Biochemist: A charged arginine stands out among the mostly hydrophobic residues of this site on Avd, a diversity-generating retroelement protein from Cyanophyceae.

The target sequence is MTSEIKRFGLGERIITGLYDLLEGLVVARYQRDKRTRLQQLNGKLDVLRYQTRLLLDFDLISHKRYQYAGQLINAIGIDLGGWIKQQRKTSLIRRQETDTLM

The starting minibinder, 94 residues long, is DKIKKLKEYIEITLEYLEKILKAVNKGDDDDDLNEIVEELEKEFKKRSKDEAADKLIEIIKALVKLKPKTLKKAIIKFLILLLEIIKEIIEDAD

The predicted pose of the binder on its target:
């Protein structure tokens, strides 16, 4: 009975975490300082990875589903990391141009 | 029953997420994706108002606006998987 309450609560936490991730991704599209936001979202993705492992540890998902979830989380992380690197690259180009004029 | 209604919203959302995923794979544009989301929103409005249903709609609206196709697809698939898992947890808890 107590473990059933913990299982339901874990599912709710993962949904809330996904919502926060998506909300942050949408907001980041419209912000000038995207880098800090994207790094925070990458941390949220690591929490989702940990919580997905807890689903496996609680026998709520199969090993096959856990592997699939991990593949999806990794794919999201690769795209998010690429977006972070693009923001860093754009900022460095602007600094180099400014430094030349100074 | 609140739990039975939540399960119904999840089942409807899964149906429409599969439609959205197919449309993304075909290369459909944002207007086509928004039409699918509007249909989902109509299905939810046929039922009583629910805070969880409103959150699911907001998630899906944000999701279809994502520009990188690979990111959009990965998040859609993860949401599908997560909703399937939550549906099963609801069924097992009852």
């Amino acid at each position: 009975m107590t473990s059933e309450i913990k299982r339901f609560g874990l599912g709710e936490r993962i949904i809330t975490g996904l919502y926060d991730l998506l909300e942050g991704l949408v907001v980041a599209r419209y912000q000038r300082d995207k880098r800090t936001r994207l790094q925070q979202l990458n941390g949220k993705l690591d929490v989702l990875r940990y919580q997905t492992r807890l689903l496996l540890d609680f026998d709520l998902i199969s090993h096959k589903r856990y592997q699939y979830a991990g593949q999806l989380i990794n794919a999201i992380g690769i795209d998010l990391g690429g977006w972070i690197k693009q923001q860093r690259k754009t900022s460095l180009i602007r600094r180099q141009e400014t430094d030349t004029l100074m | 029953d609140k739990i039975k209604k939540l399960k119904e919203y999840i089942e409807i959302t899964l149906e429409y997420l599969e439609k959205i995923l197919k449309a993304v794979n075909k290369g459909d544009d944002d207007d086509d994706l928004n039409e699918i989301v509007e249909e989902l929103e109509k299905e939810f409005k046929k039922r009583s108002k629910d805070e969880a249903a409103d959150k699911l709609i907001e998630i899906i609206k944000a999701l279809v606006k994502l520009k990188p196709k690979t990111l959009k697809k990965a998040i859609i698939k993860f949401l599908i998987l997560l909703l399937e898992i939550i549906k099963e947890i609801i069924e097992d808890a009852d």

How do they meet?

Structural biologist: Every structure and binding effect we discuss is computed, not measured. The binder lays helix 4 along the target's helices, with help from helix 3 and the connecting loop. It forms salt bridges with that arginine, Arg65, and hydrogen bonds with target Asp79. Each candidate edits the best binder so far, the parent sequence.

Biochemist: Binder Phe78 rests against target Leu18, Leu72 and Ile73, and Glu84 pairs with Arg65. Do Phe78→Trp and Glu84→His, in helix 4, leave affinity intact?

Structural biologist: No, predicted affinity drops sharply. Trp78 also reaches target Ile14 and Leu48, but His84 has no lasting contact. Crowding, the missing salt bridge or both could be responsible.

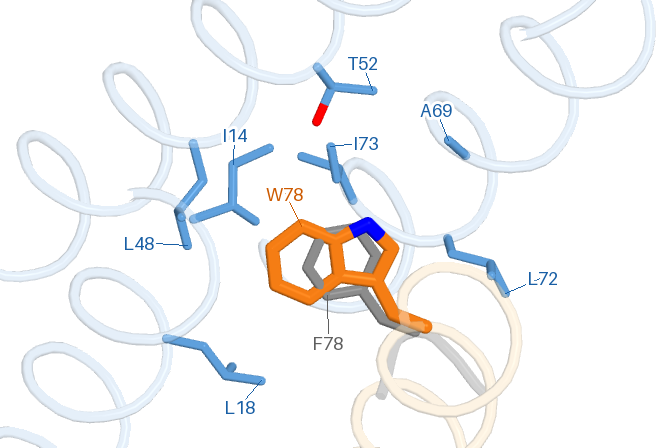
Phe78→Trp near target Ile14, Leu18 and Leu48, with the old side chain gray, the new one orange and target residues blue. Here and below, any dashes link polar atoms that lie close in one sampled model; the text follows the consensus of the predictions, so the two can differ.

Biochemist: In helix 4, Leu71 touches target Ile76 and Asp79, and Ile75 touches Leu22 and Ile76. Is Leu71→Met with Ile75→Phe an improvement?

Structural biologist: Yes, a predicted improvement, and both edits carry forward. Met71 trades target Ile76 for Leu25, keeping its backbone hydrogen bond to Asp79. Phe75 adds Leu18, Leu21 and Leu25. Together they probably fill this leucine-rich patch better.

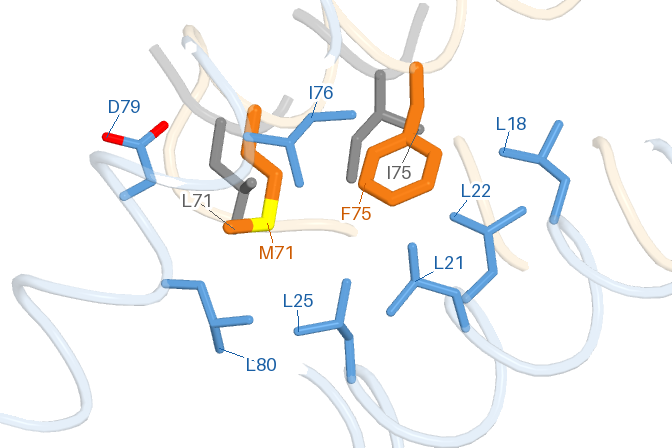
Leu71→Met and Ile75→Phe beside target Leu21, Leu25 and Asp79.

Biochemist: Ala74, in helix 4, sits against target Ile76. What is the net effect of Ala74→Ile?

Structural biologist: A large predicted loss. No reliable placement of the binder emerges, so the new contacts are unknown. A branched side chain may simply not fit.

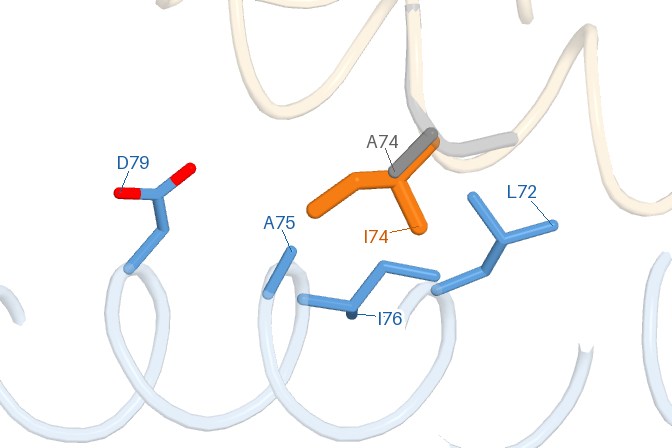
Ala74→Ile overlaid on the parent's pose, near target Leu72 and Ile76.

Biochemist: Ile59, in helix 3, touches target Tyr19, while Met71 meets Leu25 and Asp79. Do Ile59→Val and Met71→Trp compromise binding?

Structural biologist: Yes, modelled binding weakens. Val59 keeps Tyr19, and Trp71 adds target Ile76, Leu80 and Trp83. Those broader contacts don't explain the decline.

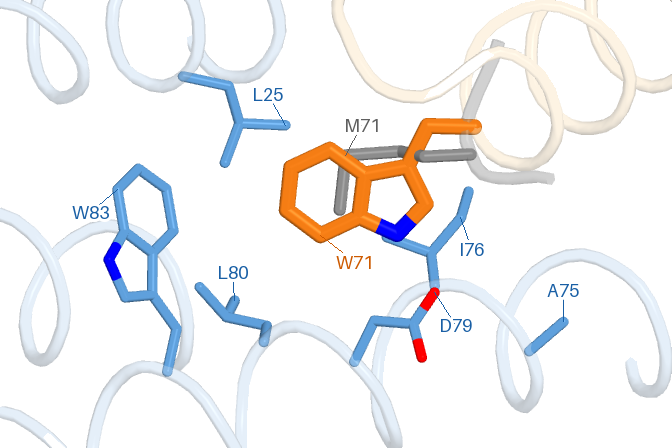
Met71→Trp among target Leu25, Asp79, Leu80 and Trp83.

Biochemist: In helix 4, Phe75 occupies the target's leucine patch and Ile85 touches its Ile61. Are Phe75→Tyr and Ile85→Leu worth it?

Structural biologist: Probably not; binding is predicted to fall steeply. Both keep their neighbours, and Tyr75 hydrogen-bonds to the backbone of target Leu22. Burying a hydroxyl may cost more than that bond repays, though Leu85 could also matter.

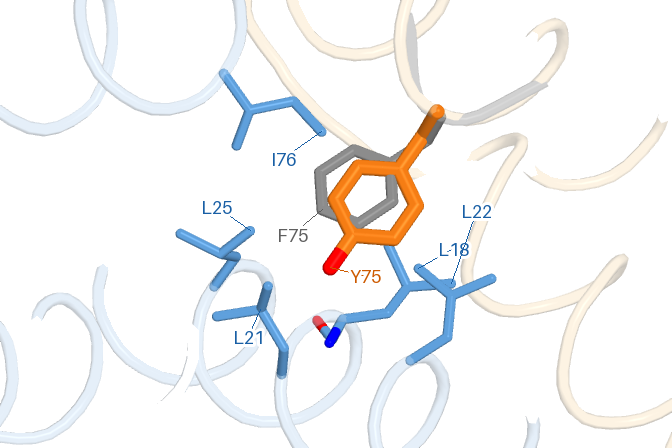
Phe75→Tyr beside target Leu18, Leu22 and Leu25.

Biochemist: Binder Met71 lies against target Leu25 and Asp79. Does Met71→Ile alone leave affinity intact?

Structural biologist: No, computed affinity falls a long way. Ile71 retains the backbone bond to Asp79 but touches target Ile76 instead of Leu25. Methionine's flexible, unbranched reach seems to suit this spot.

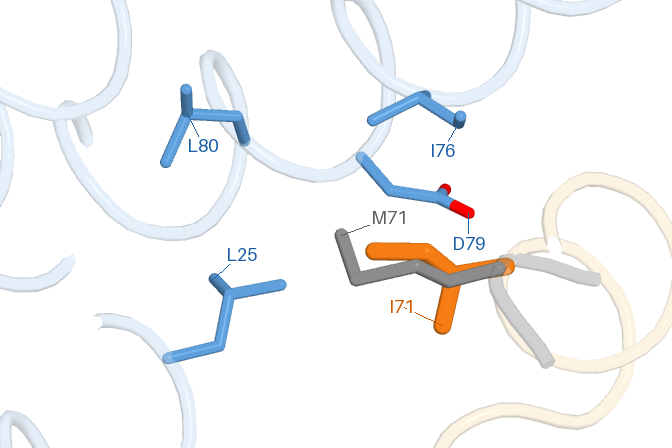
Met71→Ile with target Leu25, Ile76 and Asp79.

Biochemist: Ala74→Gly removes the binder's methyl group next to target Ile76. Does it improve on the parent sequence?

Structural biologist: No, it is a predicted step backward. Gly74 only grazes target Leu72 and Ile76, and glycine tends to destabilize helices. Alanine appears to be about the size this space allows.

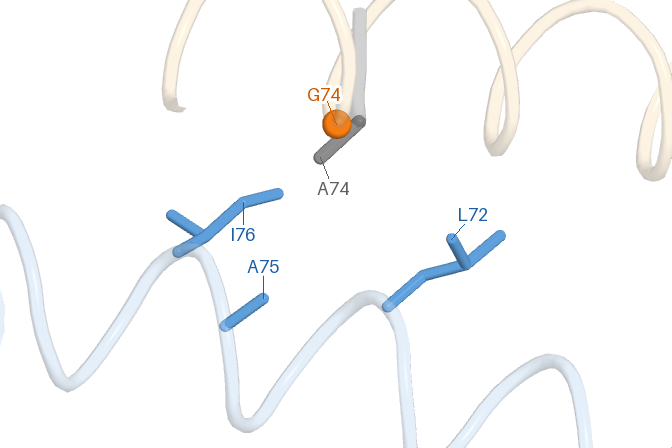
Ala74→Gly near target Leu72, Ala75 and Ile76.

Biochemist: Loop residue Leu66 touches target Leu22 and Leu25, and Glu84 pairs with Arg65. What is the net effect of Leu66→Phe with Glu84→Phe?

Structural biologist: A heavy loss in predicted binding, without a trustworthy model of the complex. Phe84 cannot form a salt bridge and Phe66 may be too bulky, but their effects can't be separated.

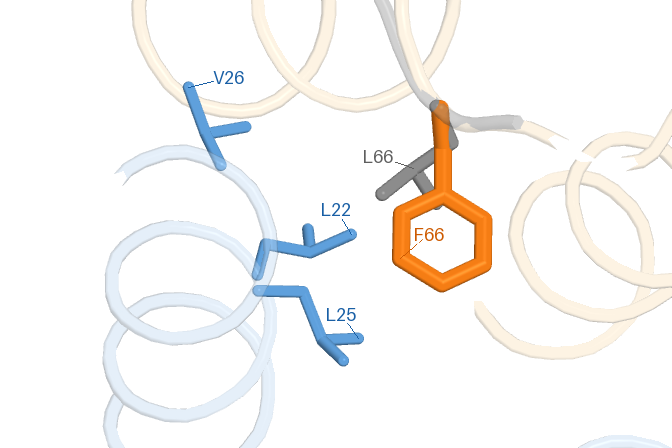
Leu66→Phe overlaid on the parent's pose, beside target Leu22, Leu25 and Val26.

Biochemist: Along helix 4, Leu82 meets target Ile14 and Ile15, and Ile90 meets Phe8. Do Leu82→Trp and Ile90→Trp compromise binding?

Structural biologist: Yes, severely, in the prediction. Trp82 adds target Gly11 and Leu55, but Trp90 finds no stable partner and binder Glu84 loses its salt bridge. The large rings may disturb how the helix sits.

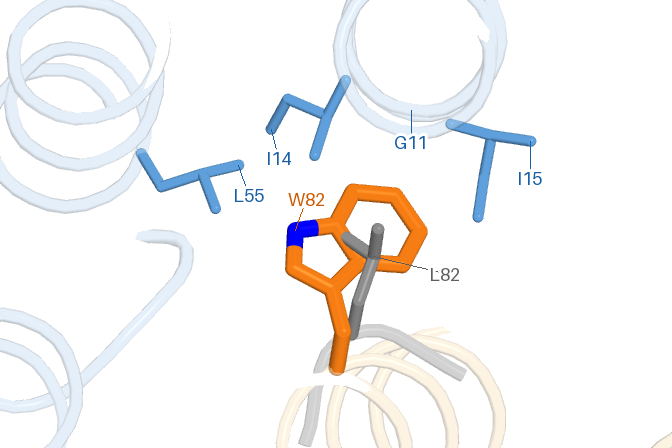
Leu82→Trp among target Gly11, Ile14, Ile15 and Leu55.

Biochemist: Glu88, in helix 4, also forms a salt bridge with target Arg65. Is Glu88→Leu worth making?

Structural biologist: Probably not; much weaker binding is expected, and the binder's position becomes uncertain. Leucine cannot complement arginine's charge, which suggests that this pairing helps anchor the helix.

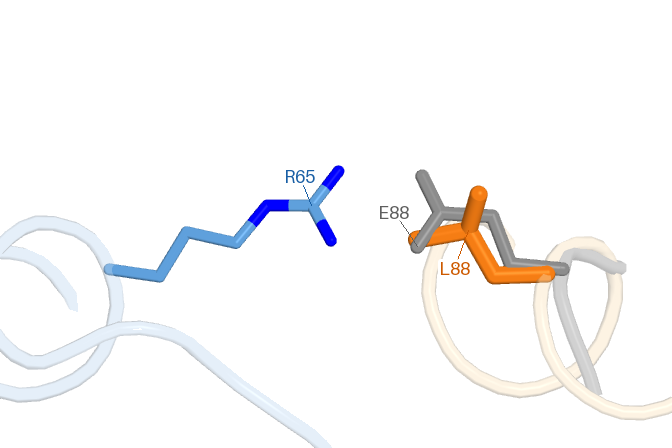
Glu88→Leu overlaid on the parent's pose, beside target Arg65.

Biochemist: In helix 4, Leu81 touches target Arg65 and Ala69, and Ile86 touches Gly11 and Ile15. Do Leu81→Asn and Ile86→Gln preserve affinity?

Structural biologist: No, predicted affinity drops. Asn81 hydrogen-bonds to target Arg65 and touches Tyr68, while Gln86 keeps only Gly11. The new bond probably fails to make up for lost hydrophobic packing.

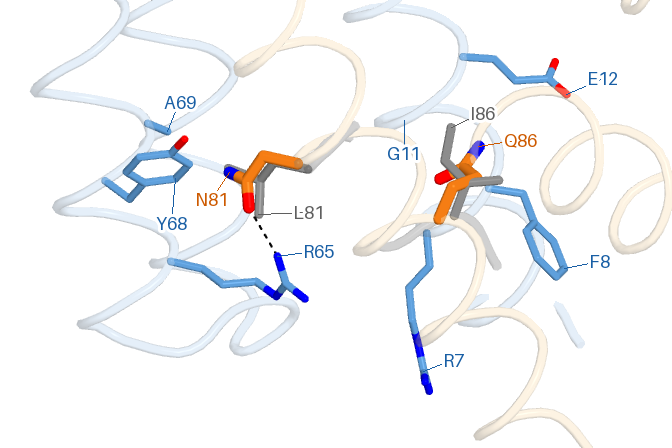
Leu81→Asn and Ile86→Gln with target Gly11, Arg65 and Tyr68.

Biochemist: Binder Ile90 leans on target Phe8. Is Ile90→Ala an improvement?

Structural biologist: Yes, modelled binding improves, and this becomes the parent sequence. Ala90 still touches Phe8, now joined by binder Ile86. Binder Ala93 reaches target Glu4, and binder Lys65 makes a backbone hydrogen bond to Arg29. A smaller side chain may let the helix settle closer.

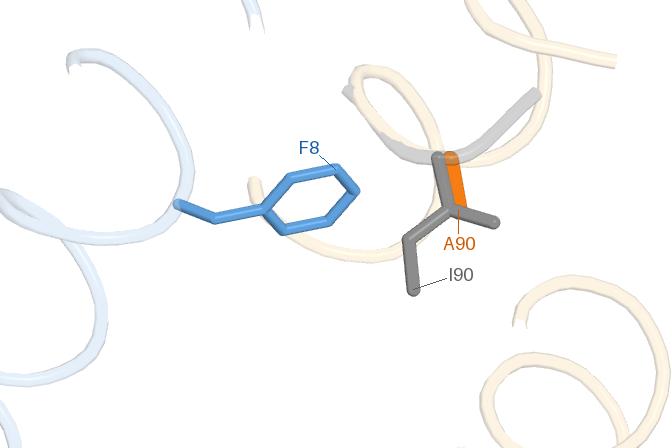
Ile90→Ala beside target Phe8.

Biochemist: Binder Phe75 spans the leucine patch and target Ile76, and nearby Lys77 touches target Leu72. What is the net effect of Phe75→Leu with Lys77→Ala?

Structural biologist: A large computed loss. Ala77 keeps Leu72, but Leu75 holds only Ile76, and contacts elsewhere disappear too. Losing the ring's reach is a likely cause, though this candidate doesn't isolate it.

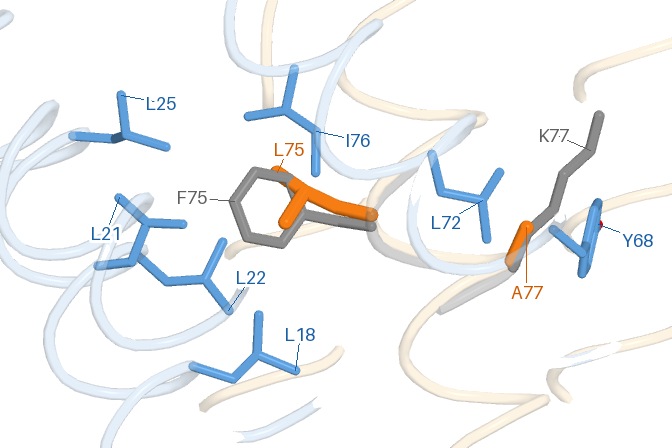
Phe75→Leu and Lys77→Ala near target Leu22, Leu72 and Ile76.

Biochemist: Lys55, in helix 3, hydrogen-bonds to target Thr16. Binder Phe78 now sits among target Ile14, Leu18, Leu48, Leu72 and Ile73. Do Lys55→Leu and Phe78→Tyr compromise binding?

Structural biologist: No, they improve predicted binding, and both join the parent sequence. Binder Leu55 lies against target Ile15 and Tyr19. Tyr78 exchanges Leu72 for Ala69 and hydrogen-bonds to target Thr52. The gain may come from added hydrophobic packing, a hydroxyl with a suitable partner, or both.

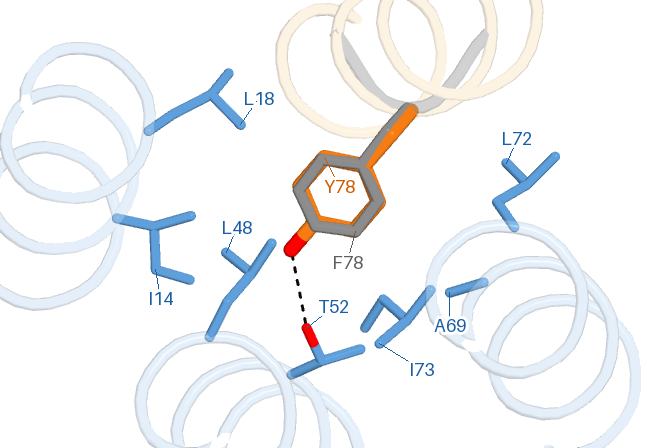
Phe78→Tyr among target Leu48, Thr52 and Ala69.

Biochemist: In helix 3, Ile59 touches target Tyr19, while Ala62 just brushes Leu22 and Val26. Are Ile59→Thr and Ala62→Leu worthwhile?

Structural biologist: Not for binding; little change is expected, so the parent sequence stays. Thr59 keeps Tyr19, and Leu62 meets target Tyr19, Leu22 and Glu23. However, binder Leu66 and Leu79 lose target Leu22 and Leu18 respectively, perhaps cancelling any benefit.

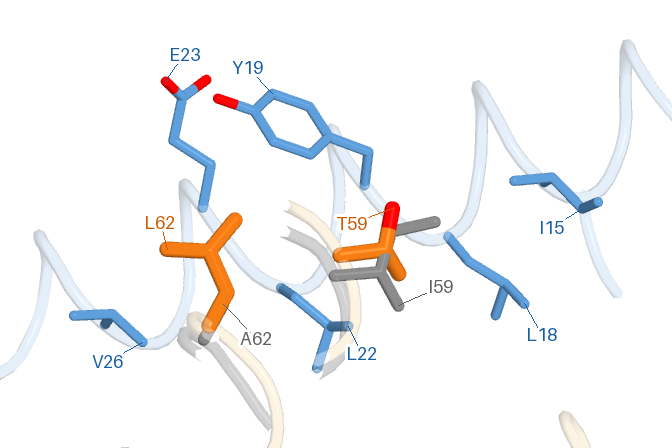
Ile59→Thr and Ala62→Leu beside target Tyr19, Leu22 and Glu23.

Biochemist: Binder Leu81 rests on target Arg65 and Ala69. Does Leu81→Phe leave affinity intact?

Structural biologist: Yes, predicted affinity is about the same, and the edit isn't kept. Phe81 adds target Thr52, Leu55 and Ile61, possibly offset by the loss of binder Glu84's salt bridge and binder Leu55's contact with Ile15.

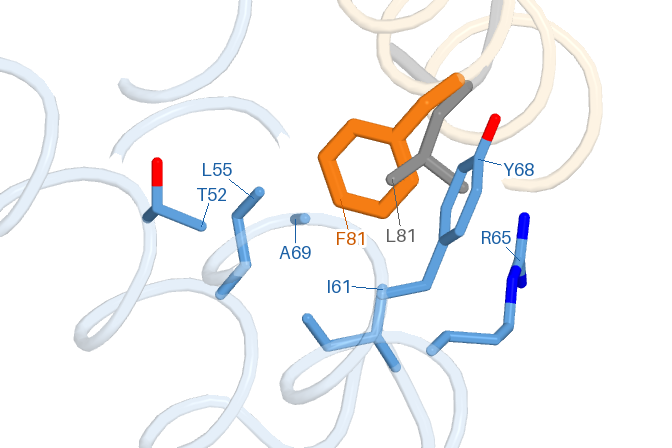
Leu81→Phe among target Thr52, Leu55, Ile61 and Arg65.

Biochemist: In helix 4, Leu79 touches target Leu18, and Ile85 touches target Leu55 and Ile61. Is Leu79→Arg with Ile85→Arg an improvement?

Structural biologist: No, the prediction is a long step backward, with no dependable bound arrangement. Pressing charges against hydrophobic residues is probably costly at one or both positions.

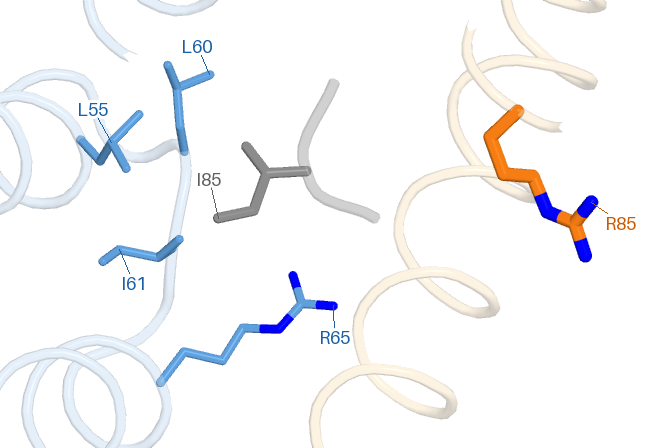
Ile85→Arg overlaid on the parent's pose, near target Leu55, Ile61 and Arg65.

Biochemist: Loop residue Pro68 touches target Asp79, and binder Phe75 fills the leucine patch. What is the net effect of Pro68→Arg with Phe75→Tyr?

Structural biologist: A net loss in modelled binding. Arg68 gains a salt bridge to Asp79, and Tyr75 again bonds to the backbone of target Leu22. Both candidates carrying Tyr75 lose ground, suggesting the hydroxyl is unwelcome, though neither tests it alone.

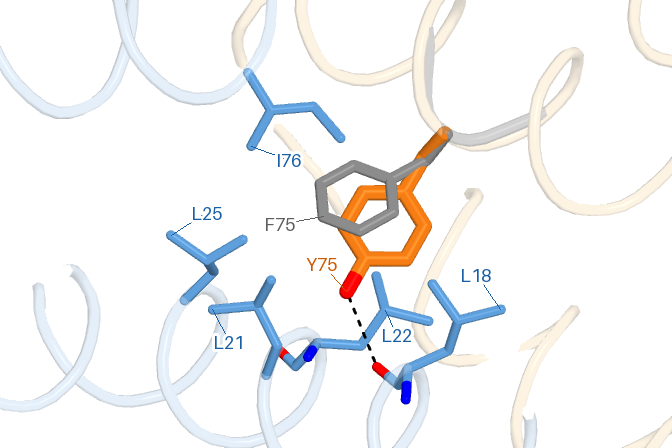
Phe75→Tyr with target Leu21, Leu22 and Ile76.

Biochemist: Does Pro68→Leu, at that same loop contact with target Asp79, compromise binding?

Structural biologist: No, its predicted binding roughly matches the parent sequence, which is retained. Leu68 still touches Asp79, so that contact apparently doesn't require proline.

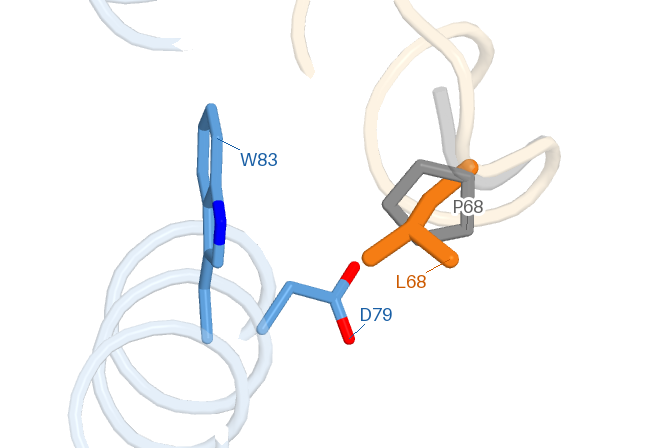
Pro68→Leu near target Asp79 and Trp83.

Biochemist: Which design comes out best overall?

Structural biologist: The one carrying Lys55→Leu, Leu71→Met, Ile75→Phe, Phe78→Tyr and Ile90→Ala. It is predicted to bind far better than the start, with a confidently modelled interface.

Its sequence is DKIKKLKEYIEITLEYLEKILKAVNKGDDDDDLNEIVEELEKEFKKRSKDEAADLLIEIIKALVKLKPKTMKKAFIKYLILLLEIIKEIAEDAD

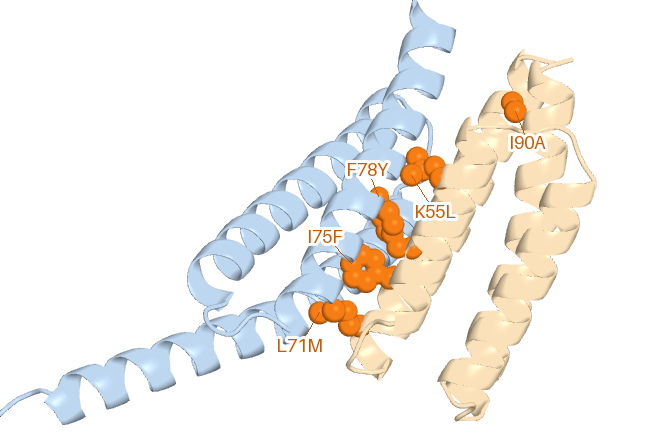
The whole final complex, with the target pale blue, the binder pale orange and side chains that differ from the start as orange spheres.

Biochemist: What does this target want from a binder?

Structural biologist: The predictions favor a closely fitted hydrophobic face on helix 4. Flexible Met71 and aromatic Phe75 cover the target's leucine patch, while Tyr78 offers a hydroxyl to target Thr52. Binder positions 74 and 90 do best with alanine. Nonpolar residues at 79, 81, 82, 85 and 86 continue the face, and binder Leu55 extends it from helix 3, although much of this evidence comes from paired edits. Glutamates at 84 and 88 complement target Arg65, with the clearest support for Glu88.

The predictions argue against isoleucine at 71 or 74, glycine at 74, and probably tyrosine or leucine at 75. They also disfavor the candidates that put amides, charges or tryptophans on the hydrophobic face. Extra contacts alone do not ensure better predicted binding, so match each side chain to the space and polarity the target offers.